# Designing a nanobody against a bacterial histidine phosphatase family protein

The target, a histidine phosphatase family protein: MKMNFIPSFLTYMLLNFSTVLFAANSVETPNLENSINDTQLISGLRHGGYILYFRHGKTNHNTFDSDRINLKNCATQRLLSEEGRKEMSWIGDVIRQLDIKIGAVISSPYCRSIDTATLAFGSTEIHPDLKHTIIADEATMNLQAKALQKMLSKIPTTEGANDVLSAHTANLQEAVGIWPKPEGVAIVFKPEGNSFKYIATIRPTDWQRLLKVAGQ

The starting nanobody, numbered sequentially along its chain: QVQLQESGGGLVQPGGSLRLSCAASGLTSSILATGWFRQAPGKEREFVAMISSDGDDTDYADSVKGRFTISRDNGKNTVYLQMDSLKPEDTAVYYCAARVRIRTTGIYIELKYSWGQGTQVTVSS

The two are predicted to dock like this:
Amino acid sequence: MKMNFIPSFLTYMLLNFSTVLFAANSVETPNLENSINDTQLISGLRHGGYILYFRHGKTNHNTFDSDRINLKNCATQRLLSEEGRKEMSWIGDVIRQLDIKIGAVISSPYCRSIDTATLAFGSTEIHPDLKHTIIADEATMNLQAKALQKMLSKIPTTEGANDVLSAHTANLQEAVGIWPKPEGVAIVFKPEGNSFKYIATIRPTDWQRLLKVAGQ
Amino acid sequence: QVQLQESGGGLVQPGGSLRLSCAASGLTSSILATGWFRQAPGKEREFVAMISSDGDDTDYADSVKGRFTISRDNGKNTVYLQMDSLKPEDTAVYYCAARVRIRTTGIYIELKYSWGQGTQVTVSS
């Protein structure tokens, strides 16, 4: 029996490739490191060309969605808390103070995501493929994941602006492998047309730090 | 690559309680959400409850809200369905299901359900 040895370098690359993929898929949630520092992040966002994926703001977790067909009725949905509403309005104010231009704003049809987008940015368009996916069937969850990957790949068309997506936890985890935490977090992506890169995680409390860095 | 094993089914009287368990093994880091579906004789399989792997999202079928509670044990890869105030119409085979992110060749990403073998719940006087 002839044993065809894979070169030691290739063997290590296969083992390391598995480790890297596992680390990227399993570690990305709470320990994801920004690819750039705060000064670079602020400068980049001011230049534009990024996508900010917001997980909807803080909600009242003692309530549940009860009608997944008529999403225009907010009374049947888990909604932003008063704290969540104030926090998203404040984040919008900070983004404006930082002179970060926003172009397209697109949200899930769920009221908590619409409210997140409108409280921070004034208005939003609705895309049905951003709706909550945790109970979707196999075909629907794959369609929505592919649609989100395509949205994250699209370069913003308004010069100097960033685009916003407002949606849920499962959408991003299923499409990208990132757990967006906590509620109200922004995950920053750089679209490249037919691909995208993760850039940064901006937690709600991080905006205060970014204001301080920008004032220097 | 994900295996799901249910336990805790059985025979119970109306108004009684059962607790189902679903233990996951294999490539559990790929699990995004775990939950329960059920299938009564002659009926389509239907959603019961789901919980995300980070524990932040739960969802229930309208027919079980207020009676059933889904939960997970951090670190044990186990999801529980506490079933209270059981009714004859809850009689079904209960399947554990996991929503799993997998990769194929290249950068292609594929999502699927992995299923347990099912456990019988019978509510009868």

All structures and binding outcomes here are computed predictions, not measurements.

## CDR1, CDR2 and the arginines of CDR3

Problem: Round 1 takes the starting nanobody as its template. What follows from Ser29→Gln in CDR1, Asp54→Asn in CDR2, and Arg99→Ile and Arg101→Pro in CDR3?

Solution: Predicted affinity decreases sharply, and no reliable pose emerges. In the template, Arg99 hydrogen-bonds to the target's backbone at Thr133, Ile134 and Ala136 and forms a salt bridge with its Glu174. An isoleucine side chain can do neither, which makes this a likely cause, though the other changes may contribute.

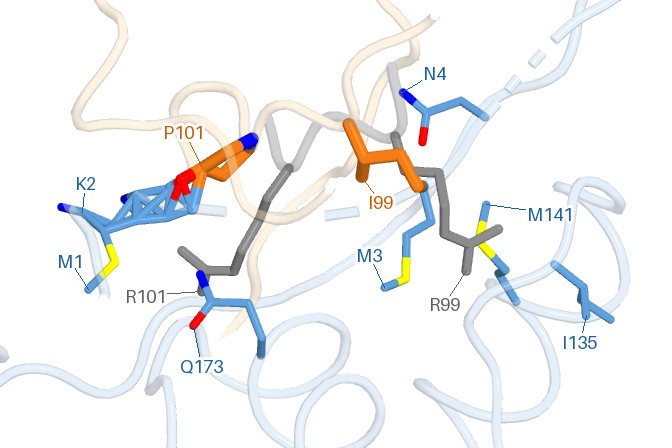
Arg99→Ile and Arg101→Pro, with old side chains gray, new ones orange and target residues, including Ile135, Met141 and Gln173, blue. Each close-up shows one of several predicted models, with close polar atoms joined by dashes; the text goes by what most predictions agree on, which may be fewer bonds.

Problem: In round 2, what do Asp54→Asn and, in CDR3, Thr104→Lys do?

Solution: The variant is predicted to bind more weakly. Asn54 still rests on the target's Trp179, and Lys104 only grazes its Val176. Elsewhere, binder Asp57 trades a hydrogen bond with target His132 for one with Thr169, and binder Asp59 approaches the like-charged target Asp65. These indirect shifts may explain the loss.

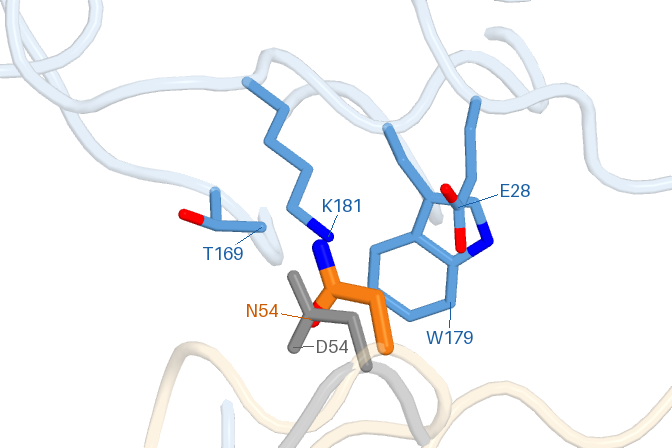
Asp54→Asn with target Glu28, Thr169, Trp179 and Lys181.

Problem: How does round 3 fare with Ser53→Asp in CDR2 and Arg99→Tyr?

Solution: The pair is expected to hurt badly, and the model cannot place the binder with confidence. Ser53 lies against the target's Trp179, where a charge may be unwelcome. Tyrosine at 99 can hydrogen-bond but cannot replace the salt bridge to target Glu174.

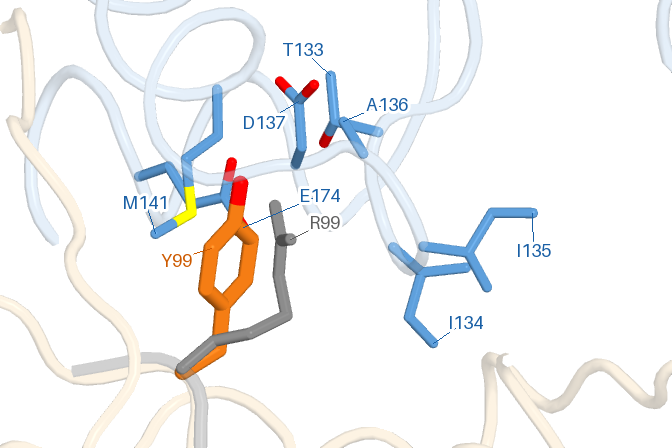
Arg99→Tyr laid onto the template's pose, with target Thr133 to Asp137, Met141 and Glu174.

Problem: Round 4 tries Leu32→Gln in CDR1 with Ser53→Asn. What happens?

Solution: Predicted affinity is about the same, so the template stays. Gln32 keeps leucine's contact with the target's Gln173 and Glu174 and adds a hydrogen bond to Gln173, while Asn53 still meets its Trp179. The new bond may merely repay the cost of removing water from a polar group.

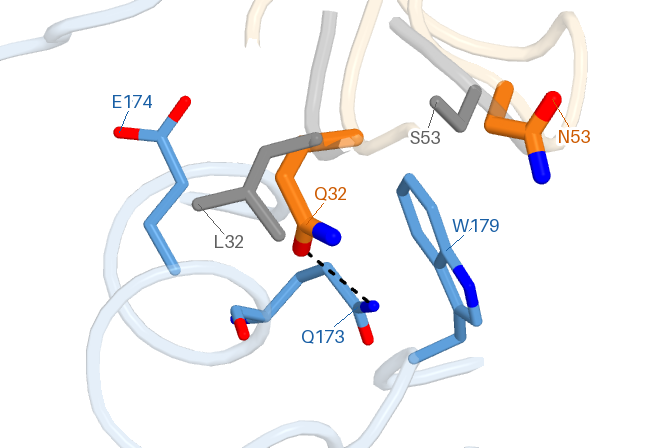
Leu32→Gln and Ser53→Asn with target Gln173, Glu174 and Trp179.

## CDR3 and position 53 of CDR2

Problem: What comes of Arg99→Lys and Ile107→Leu, both in CDR3, in round 5?

Solution: This design is predicted to bind more tightly and becomes the template. Lys99 gives up the bond to target Ala136 but keeps the Glu174 salt bridge and the backbone bonds to Thr133 and Ile134. Ile107 had no stable partner, whereas Leu107 lies against the target's Phe196 and bonds through its backbone to Gln149. Keeping the charge while gaining a hydrophobic contact plausibly accounts for the improvement.

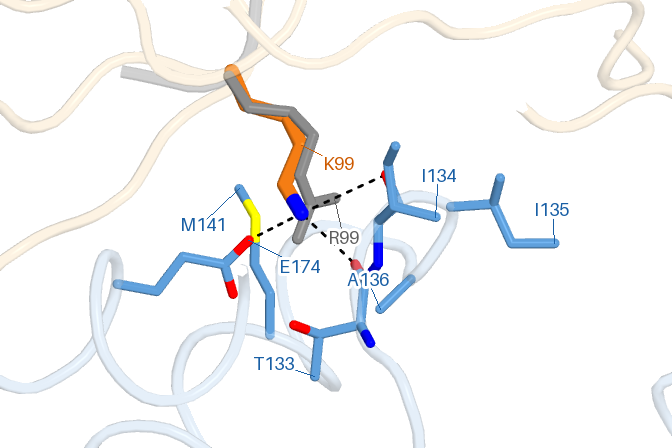
Arg99→Lys with target Thr133 to Ala136, Met141 and Glu174.

Problem: Round 6 changes CDR3 with Arg101→Asn, Leu107→Glu, Leu111→Gln and Tyr113→Trp. How does it compare?

Solution: Predicted affinity decreases greatly. The pose moves, Asn101 loses arginine's bond to the target's Gln173 backbone, and Glu107 leaves its Phe196. Of the target's Met141, Asn142 and Glu174, which surrounded Leu111, Gln111 holds only Met141. Trp113 merely brushes target Ala136, where tyrosine had a backbone bond and lay along Asp137, Glu138 and Met141.

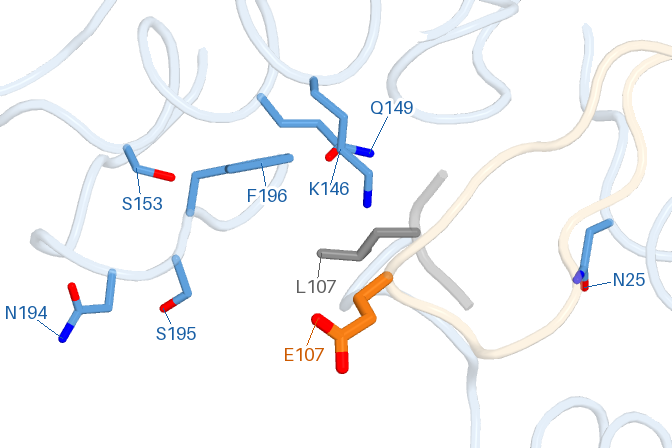
Leu107→Glu with target residues including Lys146, Gln149 and Phe196.

Problem: In round 7, what is the effect of Ser53→Trp with Arg101→Ile?

Solution: Together they are predicted to be harmful. In a shifted pose, Trp53 reaches the target's Val27 and Glu28 as well as Trp179. Ile101, however, has no lasting contact and cannot make arginine's bond to the target's Gln173 backbone, a loss that may outweigh the added packing.

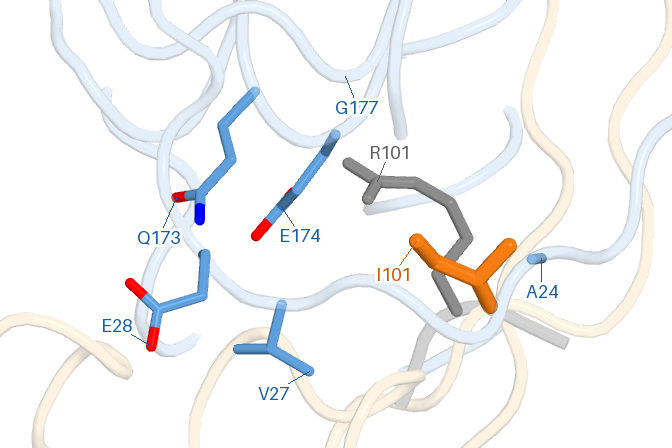
Arg101→Ile with target residues including Val27, Gln173 and Glu174.

Problem: And if round 8 pairs Ser53→Trp with Leu111→Val?

Solution: The variant is expected to bind more weakly. Trp53 sits on the target's Trp179. The shorter Val111 retains its backbone bond to target Asn142 but no longer packs against that residue. The pose moves and binder Arg101 loses its bond to target Gln173, so the cost may be partly indirect.

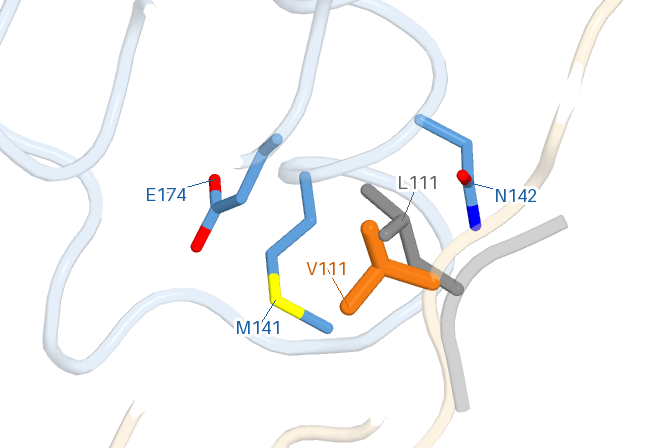
Leu111→Val, with the old binder laid onto the new pose, beside target Met141, Asn142 and Glu174.

## The acidic stretch of CDR2 and the far end of CDR3

Problem: Round 9 combines Asp54→Asn, Arg101→Ala, Leu107→Gly and Tyr113→Arg. What results?

Solution: The set is predicted to be very harmful, leaving no trustworthy pose. In the present template Asp54 forms a salt bridge with the target's Lys181, which neutral asparagine cannot keep. Alanine and glycine remove the side chains that reach target Gln173 and Phe196, and arginine replaces the ring lying on its Met141.

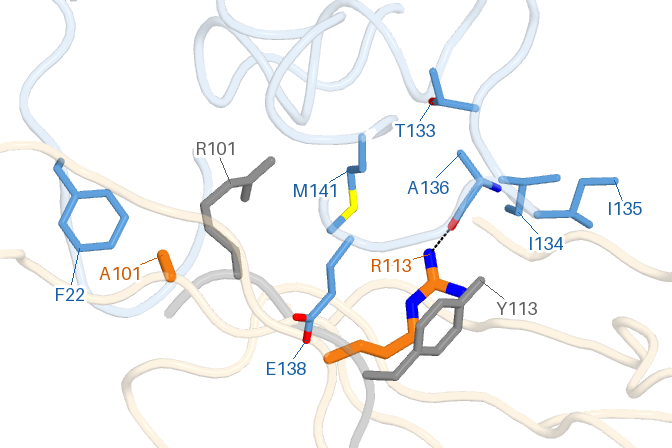
Tyr113→Arg and Arg101→Ala with target residues including Ala136, Glu138 and Met141.

Problem: How do Asp56→Ala in CDR2, Arg101→Val, Leu107→Ile and Leu111→Phe perform in round 10?

Solution: Predicted affinity decreases steeply, and the binder's placement is uncertain. Alanine cannot keep Asp56's salt bridge with the target's Arg55, nor valine Arg101's hydrogen bond. The changes at 107 and 111 stay hydrophobic but may fit less well.

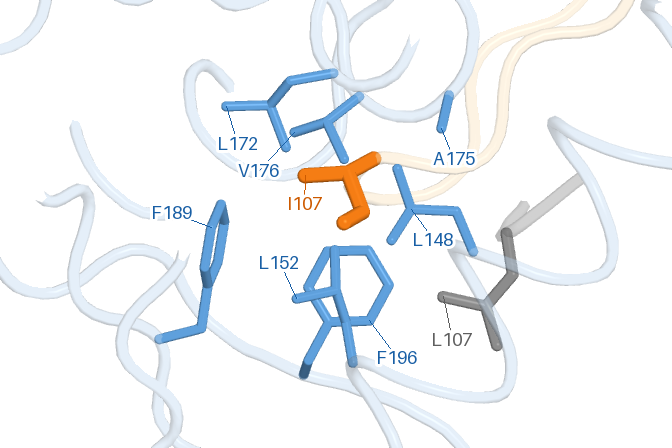
Leu107→Ile laid onto the template's pose, with target residues including Leu148, Leu152 and Phe196.

Problem: What about round 11, with Leu32→Glu, Ser52→Asn in CDR2, Asp54→Glu and Leu111→Phe?

Solution: This variant is predicted to bind far more weakly, with no dependable pose. Glu32 would put a negative charge beside the target's Glu174, unlike the neutral glutamine of round 4. Phe111 may also crowd the space by target Met141 and Asn142.

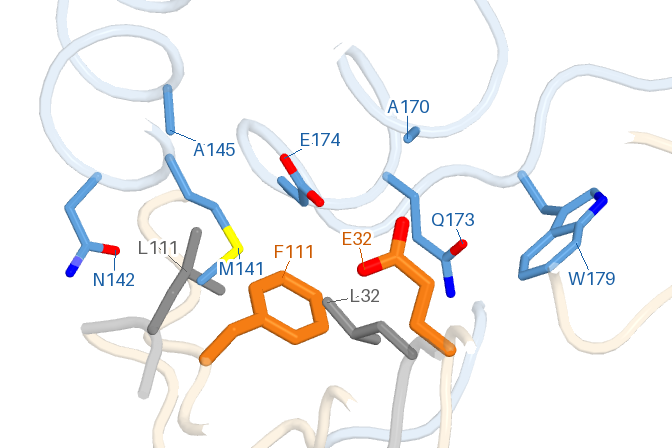
Leu111→Phe and Leu32→Glu with target residues including Met141, Asn142, Gln173 and Glu174.

Problem: Round 12 makes Ser52→Arg and Tyr113→Asp. What is the outcome?

Solution: These changes are expected to hurt greatly, and no convincing complex forms in the model. Asp113 would exchange an aromatic ring for a negative charge beside the target's acidic Asp137 and Glu138. Arginine may also be too large where Ser52 just reaches target Ile134.

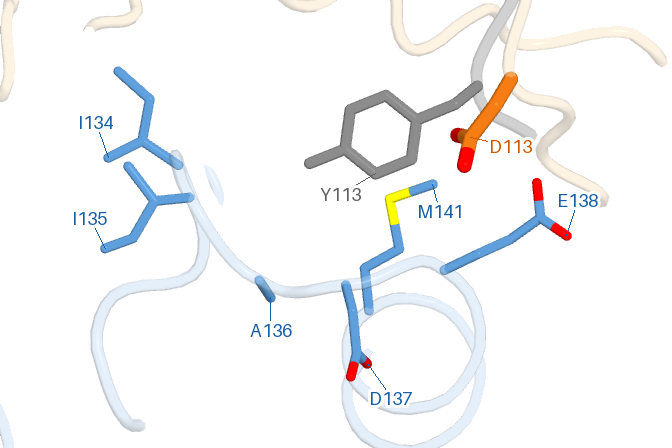
Tyr113→Asp laid onto the template's pose, with target Ile134 to Glu138 and Met141.

## The middle of CDR3 and the other contact sites

Problem: In round 13, what do Thr104→Ala and Leu107→Phe bring?

Solution: The pair is predicted to be harmless but no real gain, and the template is kept. Position 104 has little contact either way. Phe107 spreads over the target's Gln149, Asn194, Ser195 and Phe196 but lacks the backbone bond to Gln149, perhaps an even trade.

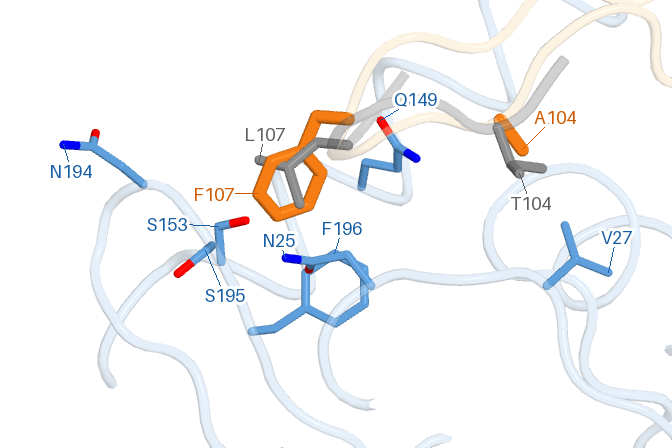
Leu107→Phe and Thr104→Ala with target residues including Asn25, Gln149 and Phe196.

Problem: Round 14 joins Ser53→Trp and Asp59→Glu in CDR2 with Thr104→Ala and Ile109→Val in CDR3. How does it fare?

Solution: Predicted affinity increases, and this becomes the template. Glu59 keeps the salt bridge with the target's Arg68, and its longer chain adds a hydrogen bond to His132 and packing on Ile134, despite nearing the like-charged Asp65. Trp53 rests on target Trp179, Ala104 meets target Ala24, and Val109 loses isoleucine's contact with target Ala175. Glutamate's reach is a plausible contributor, but no change is tested alone.

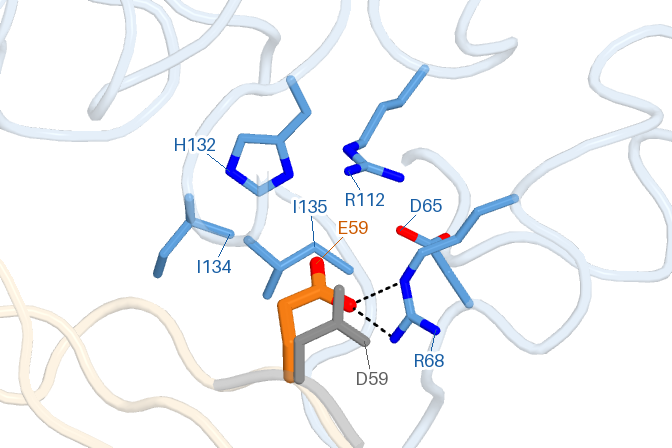
Asp59→Glu with target residues including Asp65, Arg68, His132 and Ile134.

Problem: What happens in round 15 with Leu32→Phe and, in CDR2, Ile51→Gly?

Solution: The pair is expected to help and is carried into the template. Leu32 touched the target's Val27 and Glu174, whereas Phe32 covers Gln173, Glu174 and Trp179, a broad surface that may suit a ring. Gly51 hardly contacts the target but could let the loop settle differently. Binder Arg101 and Val109 gain packing on target Glu174 and Lys146 respectively, while Glu59 loses its bond to target His132.

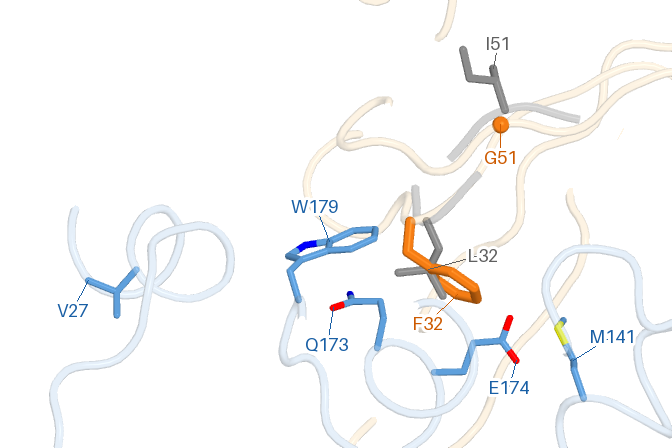
Leu32→Phe and Ile51→Gly with target residues including Gln173, Glu174 and Trp179.

Problem: Round 16 introduces Lys99→Phe, Arg101→Ser, Leu111→Arg and Tyr113→Val. What follows?

Solution: The variant is predicted to bind much more weakly, and its pose is unresolved. Phe99 cannot pair with the target's Glu174, and Ser101 is probably too short to reach the backbone there. Arg111 brings charge against the target's hydrophobic Met141, while Val113 lacks tyrosine's ring and hydroxyl.

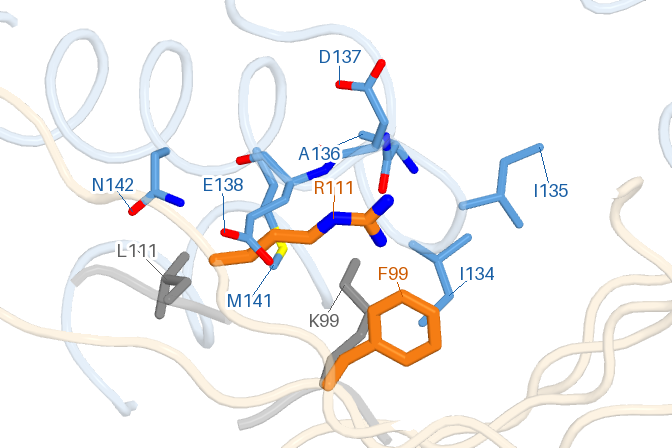
Leu111→Arg and Lys99→Phe laid onto the template's pose, with target Ile134 to Glu138, Met141 and Asn142.

## The whole interface

The best design is the template from round 15, predicted to bind much more tightly than the start and modelled with a confident interface. It carries Leu32→Phe, Ile51→Gly, Ser53→Trp, Asp59→Glu, Arg99→Lys, Thr104→Ala, Ile107→Leu and Ile109→Val.

Its sequence: QVQLQESGGGLVQPGGSLRLSCAASGLTSSIFATGWFRQAPGKEREFVAMGSWDGDDTEYADSVKGRFTISRDNGKNTVYLQMDSLKPEDTAVYYCAAKVRIRATGLYVELKYSWGQGTQVTVSS

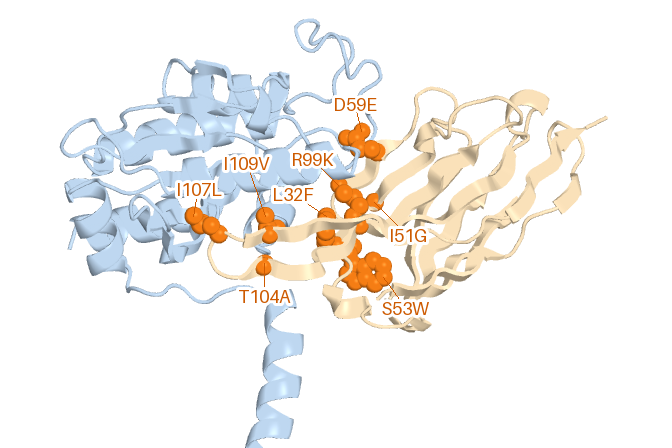
The final complex, with the target pale blue, the binder pale orange and side chains that differ from the start as orange spheres.

Every round combines changes, so preferences at single positions are inferences. In CDR3, the predictions favor a long, positive side chain at 99 for the target's Glu174 and the backbone of Thr133 and Ile134, and arginine at 101 for its backbone around Gln173. They favor leucine at 111 and tyrosine at 113 against target Met141, and leucine or phenylalanine at 107 against target Phe196.

In CDR2, they favor acidic residues at 54, 56, 57 and 59, facing the target's Lys181, Arg55, Arg78 and Arg68 respectively. Binder Phe47 and Met50 supply hydrophobic cover for target Ile135 and Ile134. Aromatic rings at 32 and 53 meet target Trp179, although Trp53 also appears in variants predicted to be weaker.

The predictions argue against removing the positive charge at 99 or 101, neutralizing Asp54 or Asp56, replacing Leu111 or Tyr113, and placing an acid at 32 or 113, where the target is already acidic.